# Editing a nanobody against a bacterial ABC transporter

A tryptophan on one of the target's strands marks this binding site, alongside a helical face that mixes hydrophobic side chains with acidic ones. The target is a bacterial ABC transporter, possibly just one domain of it, and the binder is a 121-residue nanobody.

Target sequence: MQYQLVLQVPADSLEGFDALLEFEDRLISELAGAGDVDGHDFGSGEINFFIITANPNLAFERCVDLLSHVGLLHHVVAAYRSLNSDEYSVVWPKTFHGEFNVA

Starting nanobody: QVQLQESGGGLVQAGGSLRLSCAASGRISRFSLMGWYRQAPGKERELVATIFRSGRKRYADSVRGRFTIARDNAKNTVYLQMNSLNPEDTAVYYCNALAFDVELNELYEYWGQGTQVTVSS

Backbone model:
Amino acid sequence: MQYQLVLQVPADSLEGFDALLEFEDRLISELAGAGDVDGHDFGSGEINFFIITANPNLAFERCVDLLSHVGLLHHVVAAYRSLNSDEYSVVWPKTFHGEFNVA
Amino acid sequence: QVQLQESGGGLVQAGGSLRLSCAASGRISRFSLMGWYRQAPGKERELVATIFRSGRKRYADSVRGRFTIARDNAKNTVYLQMNSLNPEDTAVYYCNALAFDVELNELYEYWGQGTQVTVSS
Repeated sequence: MQYQLVLQVPADSLEGFDALLEFEDRLISELAGAGDVDGHDFGSGEINFFIITANPNLAFERCVDLLSHVGLLHHVVAAYRSLNSDEYSVVWPKTFHGEFNVA
Repeated sequence: QVQLQESGGGLVQAGGSLRLSCAASGRISRFSLMGWYRQAPGKERELVATIFRSGRKRYADSVRGRFTIARDNAKNTVYLQMNSLNPEDTAVYYCNALAFDVELNELYEYWGQGTQVTVSS
């Protein structure tokens, strides 16, 4: 029933700690109950934002305004997994190739 | 599927105006956003303006105050009114849309073929 949605962006796309916190605060606001931001971490060249949601496709749609506003819509990879599984399904972009990983 | 068709491009003198149209056709569920990007020769495609499902609008800094985006829901058409054009606005302008298909629970992205805008000095 519940999923983890990951928004994965390039590590250099949000410059500085203040930009990261501002983005995360905006993310909470845009989701408006469609999901709960569960935090972020840093991977090998990426920042991952974690969202717990019952509908990952709808939760991602709620984030589109923000992602477009900050210029990240065409740089983000969004993927989700059941909380009981390690397998991710990519929501965005539809042209995604390869494996999605959270380092 | 959804198809996006741009129109209204052309050649105009600096200081002039143009109005671009983007008509959406096909199976239309709901648009999360519609908007315009542009690409000048040798440059990356850049955002120009977006109108969201909520009616919220967003503009690139370079066009703020000169360009206006608007939507006609009855015609499934988005417009870009471009005033006070200068040569740096010369580019191919692309209509872009994100549509959420409620029955499939999926988000889809669509692009038009582009329309050329040329501003001569």

All structures and binding outcomes here are computed estimates, and none has been measured. Residues are numbered sequentially along each chain, without an antibody numbering scheme. Each trial edits the parent, meaning the best nanobody so far.

## Trial 1: R56N

Binding with R56N is predicted to worsen. In the parent, this CDR2 arginine forms salt bridges with target E30 and D65. Asparagine is shorter and uncharged, so it probably cannot replace that pairing. The variant has no reliable pose from which to read new contacts, and the parent stays.

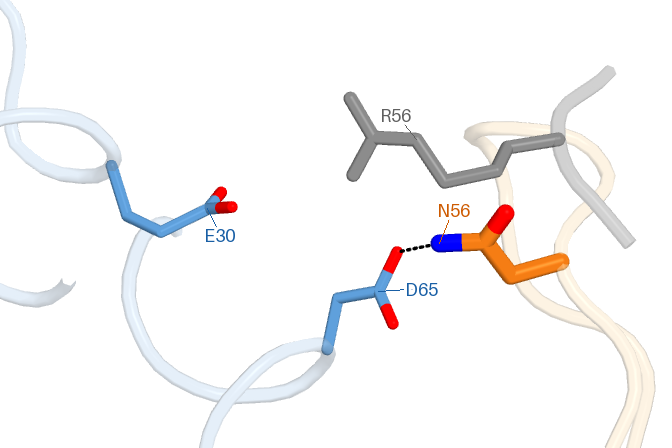
R56N beside target E30 and D65, with the old side chain gray, the new one orange and target residues blue. Here and below, any dashes link polar atoms that lie close in one sampled model; a bond that most other predictions lack is treated as absent in the text.

## Trial 2: L107I

For the L107I variant, modelled binding deteriorates. The CDR3 leucine rests against target F60 and W92. Isoleucine is similarly hydrophobic but branches closer to the backbone, which suggests that shape matters against these rings. Its placement is uncertain, and leucine is kept.

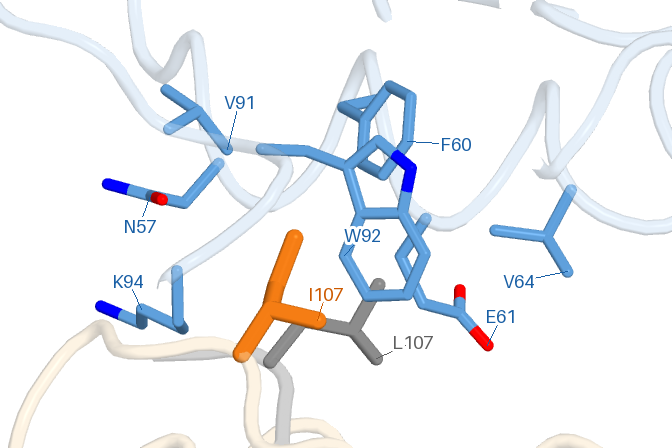
L107I with target F60, W92 and their neighbors.

## Trial 3: F100S

In silico, F100S should lower affinity for the target. The CDR3 phenylalanine covers target N57, L58 and E61 along a helix. A small, polar serine would leave much of that surface bare, a plausible reason why no convincing complex emerges. The edit is dropped.

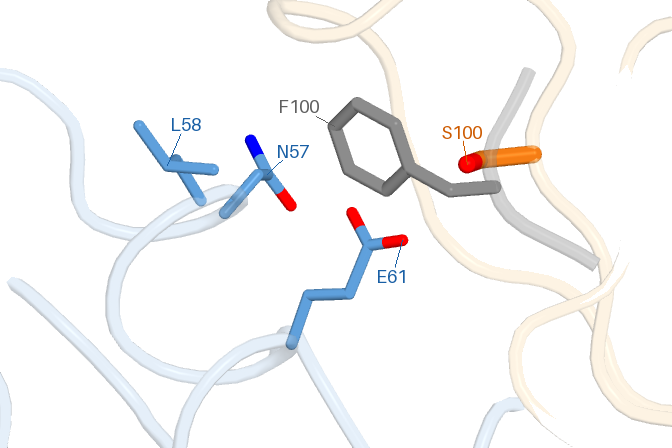
F100S with target N57, L58 and E61.

## Trial 4: F52K+L107P

With F52K+L107P, predicted binding comes out weaker than for the parent. F52 in CDR2 lies against target D65, which a lysine could in principle pair with. Proline, however, constrains CDR3 and removes the leucine that meets target F60 and W92. The pose is unresolved and the edits' effects cannot be separated. Neither is kept.

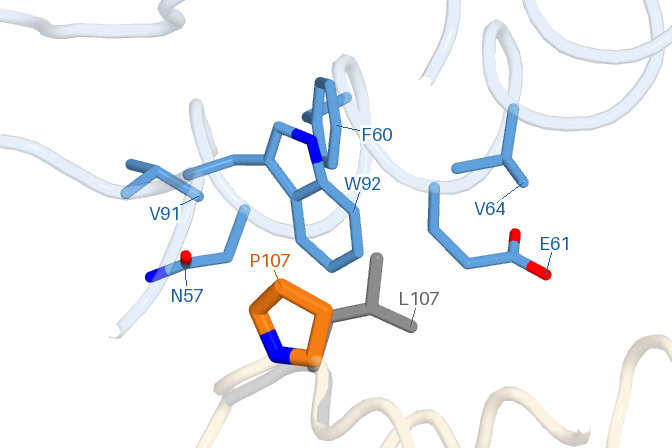
L107P with target F60, W92 and nearby residues.

## Trial 5: R56E+L98M

Once R56E+L98M is made, the computed interaction is undermined. Glutamate puts a negative charge where arginine pairs with the target's acidic E30 and D65. Methionine replaces a CDR3 leucine nestled against target V64, L73 and W92. Charge repulsion is a reasonable suspect, but neither edit is isolated and the pose is unreliable. The parent stands.

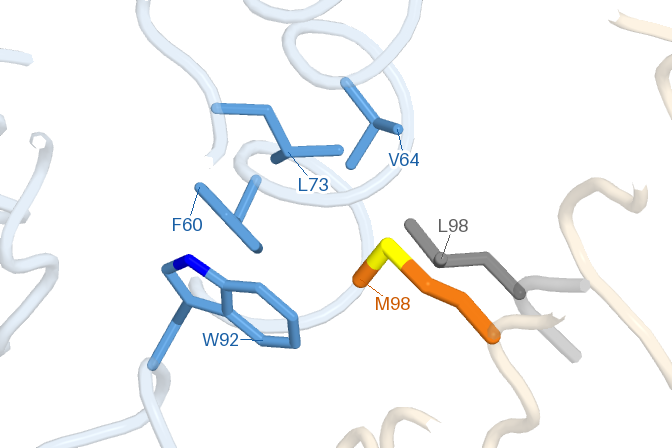
L98M among target F60, V64, L73 and W92.

## Trial 6: S32G

Within the binder, the S32G change decreases predicted affinity. This CDR1 serine touches target E61 and hydrogen-bonds to it. Glycine has no hydroxyl to offer and may also loosen the loop. The variant finds no dependable position on the target, so serine remains.

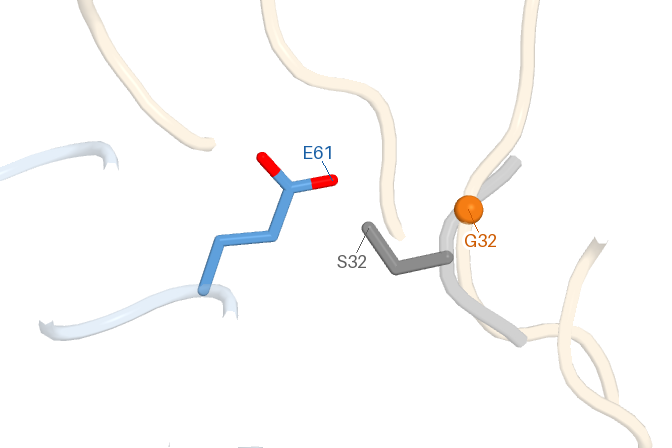
S32G next to target E61.

## Trial 7: L33A+E106R

Binding with L33A+E106R is expected to worsen. Alanine shortens the CDR1 leucine that contacts target V64, while arginine reverses the CDR3 charge that pairs with target K94. Lost packing, repulsion or both could be responsible, and the uncertain model cannot distinguish them. Both edits are discarded.

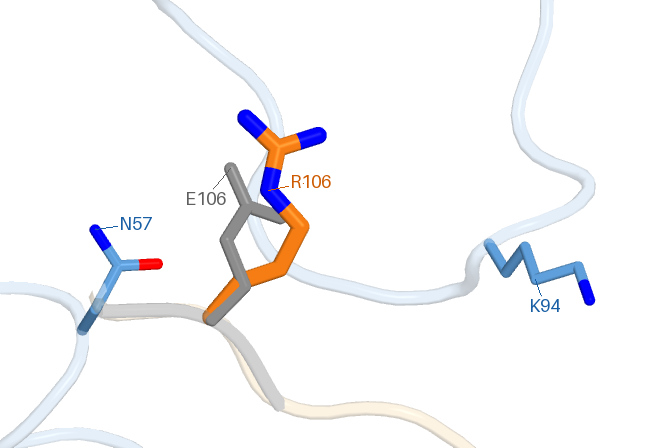
E106R near target N57 and K94.

## Trial 8: N105D+L107I

For the N105D+L107I variant, computed binding deteriorates, with no trustworthy pose. N105 in CDR3 hydrogen-bonds to target N55 and makes a backbone hydrogen bond with target N57. Aspartate keeps its shape but cannot donate a side-chain hydrogen bond. Since L107I is unfavorable alone, this trial says little about N105D. The parent is unchanged.

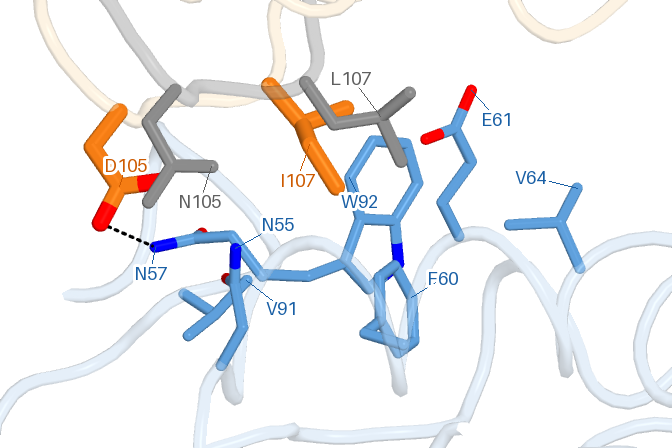
N105D+L107I with target N55, N57, F60 and W92.

## Trial 9: Y108G

In silico, Y108G should raise affinity for the target. Neither tyrosine nor glycine at this CDR3 position makes a lasting target contact. Elsewhere, framework Y37 gains a hydrogen bond to target H74, and binder R56 loses its packing against target D65. Glycine may let the loop settle differently, though the contacts do not clearly explain the gain. This variant becomes the parent.

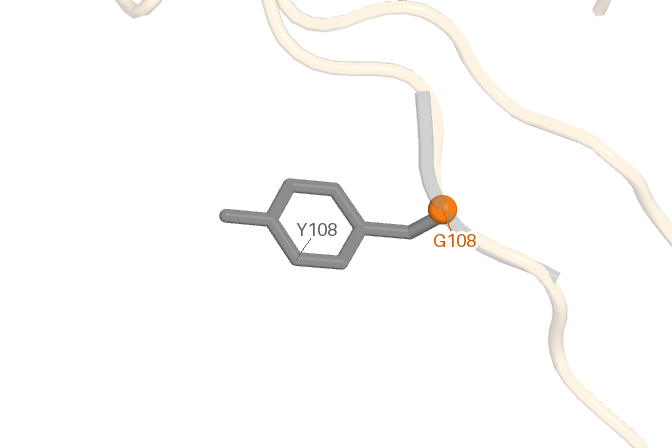
Y108G, with no target residue close enough to be drawn.

## Trial 10: L107R

With L107R, predicted binding comes out far weaker than for the parent. The leucine now lies against target F60 and makes a backbone hydrogen bond with target K94. Arginine brings a long, positive side chain to a hydrophobic spot near that lysine, and no credible pose results. As with isoleucine, leucine's particular fit seems hard to replace. The edit is rejected.

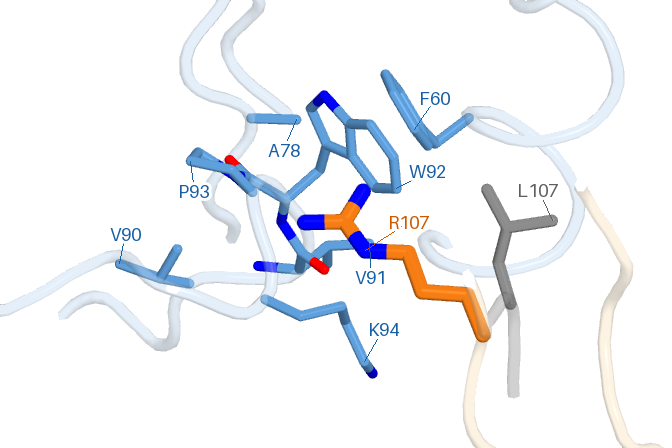
L107R laid onto the parent's pose, near target F60, W92 and K94.

## Trial 11: L33R

Once L33R is made, the modelled interaction is severely undermined. The leucine's partner is target V64, whose nonpolar side chain offers nothing to offset a partly buried charge. That mismatch may explain why the variant cannot be placed with confidence. Leucine stays.

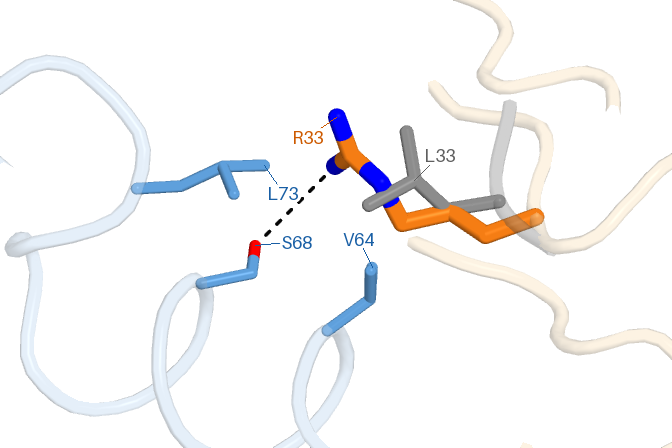
L33R with target V64, S68 and L73.

## Trial 12: S32Y

Within the binder, the S32Y change sharply decreases predicted affinity. Tyrosine retains a hydroxyl but carries it on a large ring, probably too far out to reproduce serine's close hydrogen bond with target E61. The pose is indeterminate, and the parent is retained.

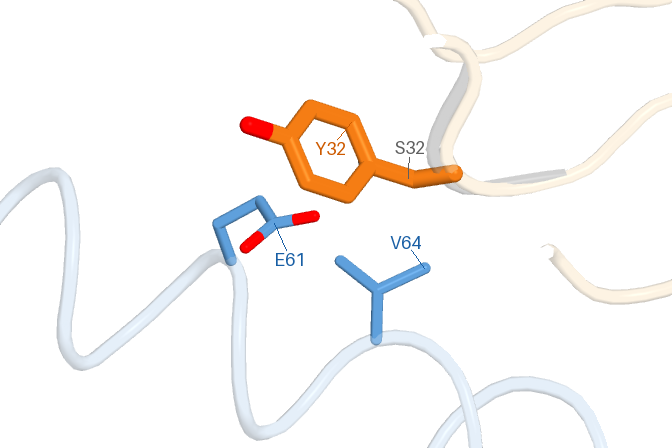
S32Y laid onto the parent's pose, beside target E61 and V64.

## Trial 13: R58Y

Binding with R58Y is predicted to worsen greatly. This CDR2 arginine hydrogen-bonds to the backbone of target S68 and leans on target H69. A rigid, neutral tyrosine may lack the reach and hydrogen-bonding geometry to do the same. No firm pose is available to check this, and arginine is kept.

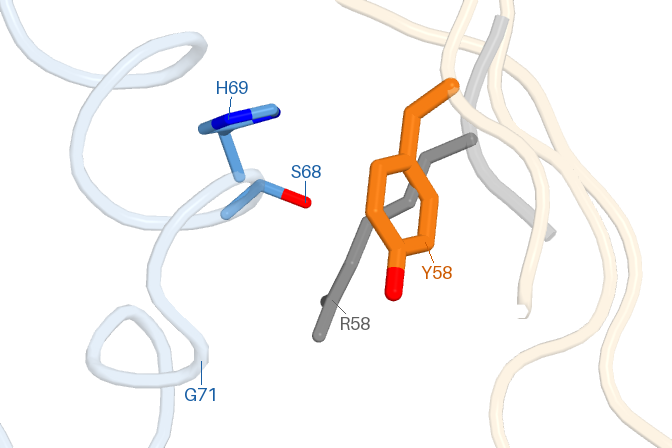
R58Y near target S68, H69 and G71.

## Trial 14: F52H

For the F52H variant, modelled binding improves. Phenylalanine contacts target D65 and S68, whereas histidine keeps only D65. A smaller, polar ring plausibly suits an acidic neighbor better, although no new hydrogen bond appears. Binder R56 also loses an unfavorable approach to the positive target R26, while binder L98 loses contact with target L73. F52H joins Y108G in the parent.

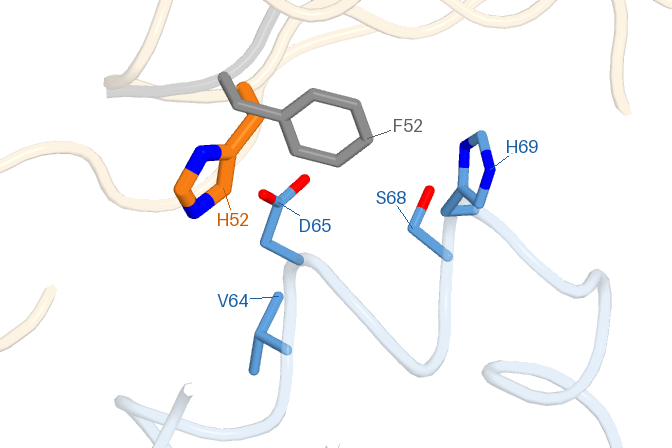
F52H with target V64, D65, S68 and H69.

## Trial 15: S32L+L33V

In silico, S32L+L33V should lower affinity substantially. Leucine at position 32 removes the hydroxyl that bonds to target E61, and valine at 33 shortens the side chain reaching target V64. Either could disturb the seating of CDR1, but the complex is too uncertain to tell. Neither is carried forward.

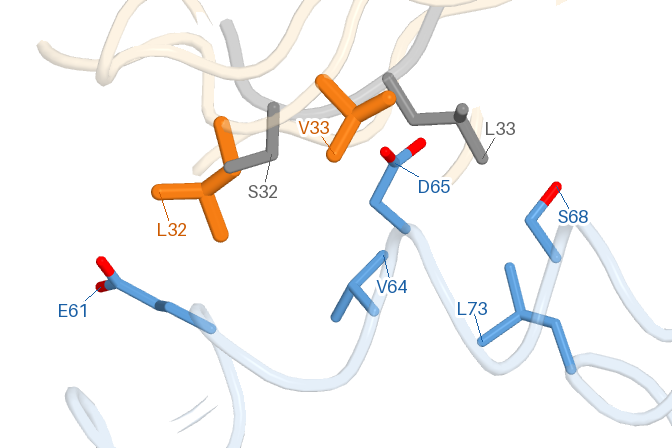
S32L+L33V with target E61, V64 and their neighbors.

## Trial 16: S32D

With S32D, computed binding comes out much weaker than for the parent. Aspartate replaces a hydrogen-bond donor with a negative charge beside target E61, and no well-defined pose emerges. Together, the edits at this position suggest a need for a small, neutral donor. Serine is retained.

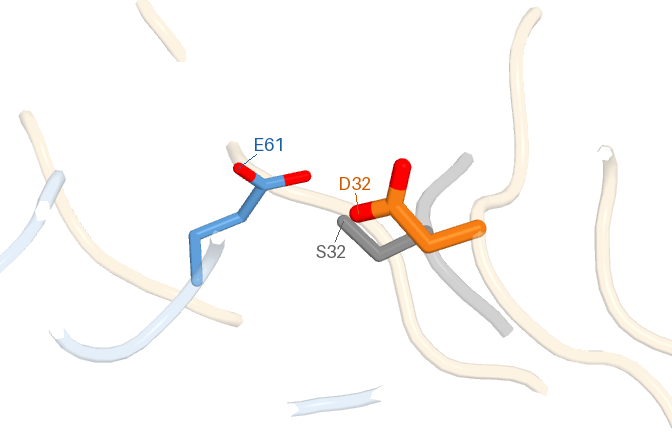
S32D next to target E61.

## Trial 17: R30Y+E106D

Once R30Y+E106D is made, the predicted interaction is greatly strengthened. In CDR1, tyrosine exchanges arginine's salt bridge with target E61 for a hydrogen bond and packing against it. In CDR3, E106 no longer has a steady partner in the parent, and the shorter aspartate restores the salt bridge to target K94.

Binder R56 also regains its salt bridge with target E30, and binder L98 and L107 pick up contacts with target L73 and E61, respectively. The whole interface appears better seated, but neither edit can be credited alone. Both are kept.

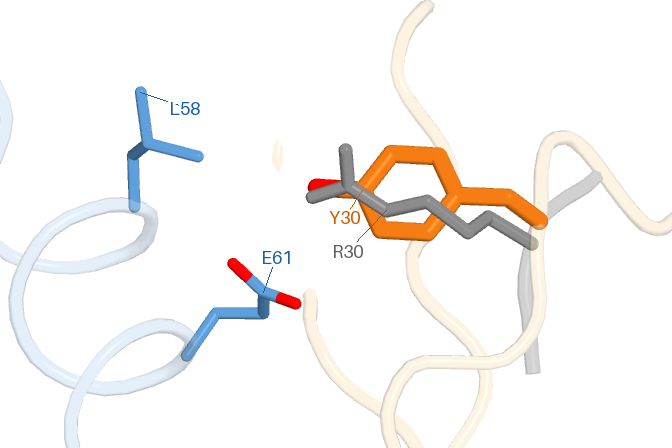
R30Y with target L58 and E61.

## The resulting design

The best design carries R30Y+F52H+E106D+Y108G. It is predicted to bind far better than the starting nanobody, and its interface is modelled with confidence.

Final nanobody: QVQLQESGGGLVQAGGSLRLSCAASGRISYFSLMGWYRQAPGKERELVATIHRSGRKRYADSVRGRFTIARDNAKNTVYLQMNSLNPEDTAVYYCNALAFDVELNDLGEYWGQGTQVTVSS

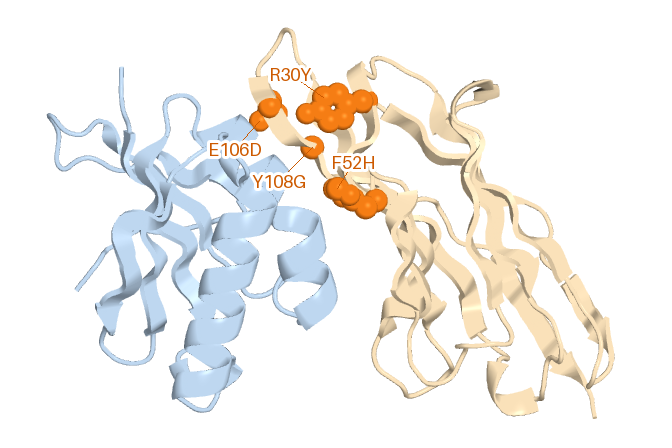
The whole final complex, with the target pale blue, the binder pale orange and side chains that differ from the start as orange spheres.

## What this target wants from a binder

The predictions favor a closely fitted hydrophobic core supplied by CDR3. Binder L98 and L107 together cover target F60, V64, L73 and W92, while F100 spreads its ring over target N57, L58 and E61.

Around that core, they favor hydrogen-bond donors and complementary charges. Target E61 takes a small serine at binder position 32 and a tyrosine at 30. The acidic E30 and D65 suit arginine at 56, with histidine at 52 and arginine at 58 also meeting D65. Target K94 pairs with aspartate at 106, although that edit and Y30 are supported only as a pair. Binder N105 meets target N55, and binder Y37 and E109 meet target H74. Glycine is preferred to tyrosine at 108, despite making no steady contact.

The predictions argue against arginine in place of the leucines at 33 and 107, isoleucine at 107, a small polar residue at 100, and loss of the arginines at 56 and 58. At position 32, they disfavor removing the side chain, adding bulk or introducing a negative charge.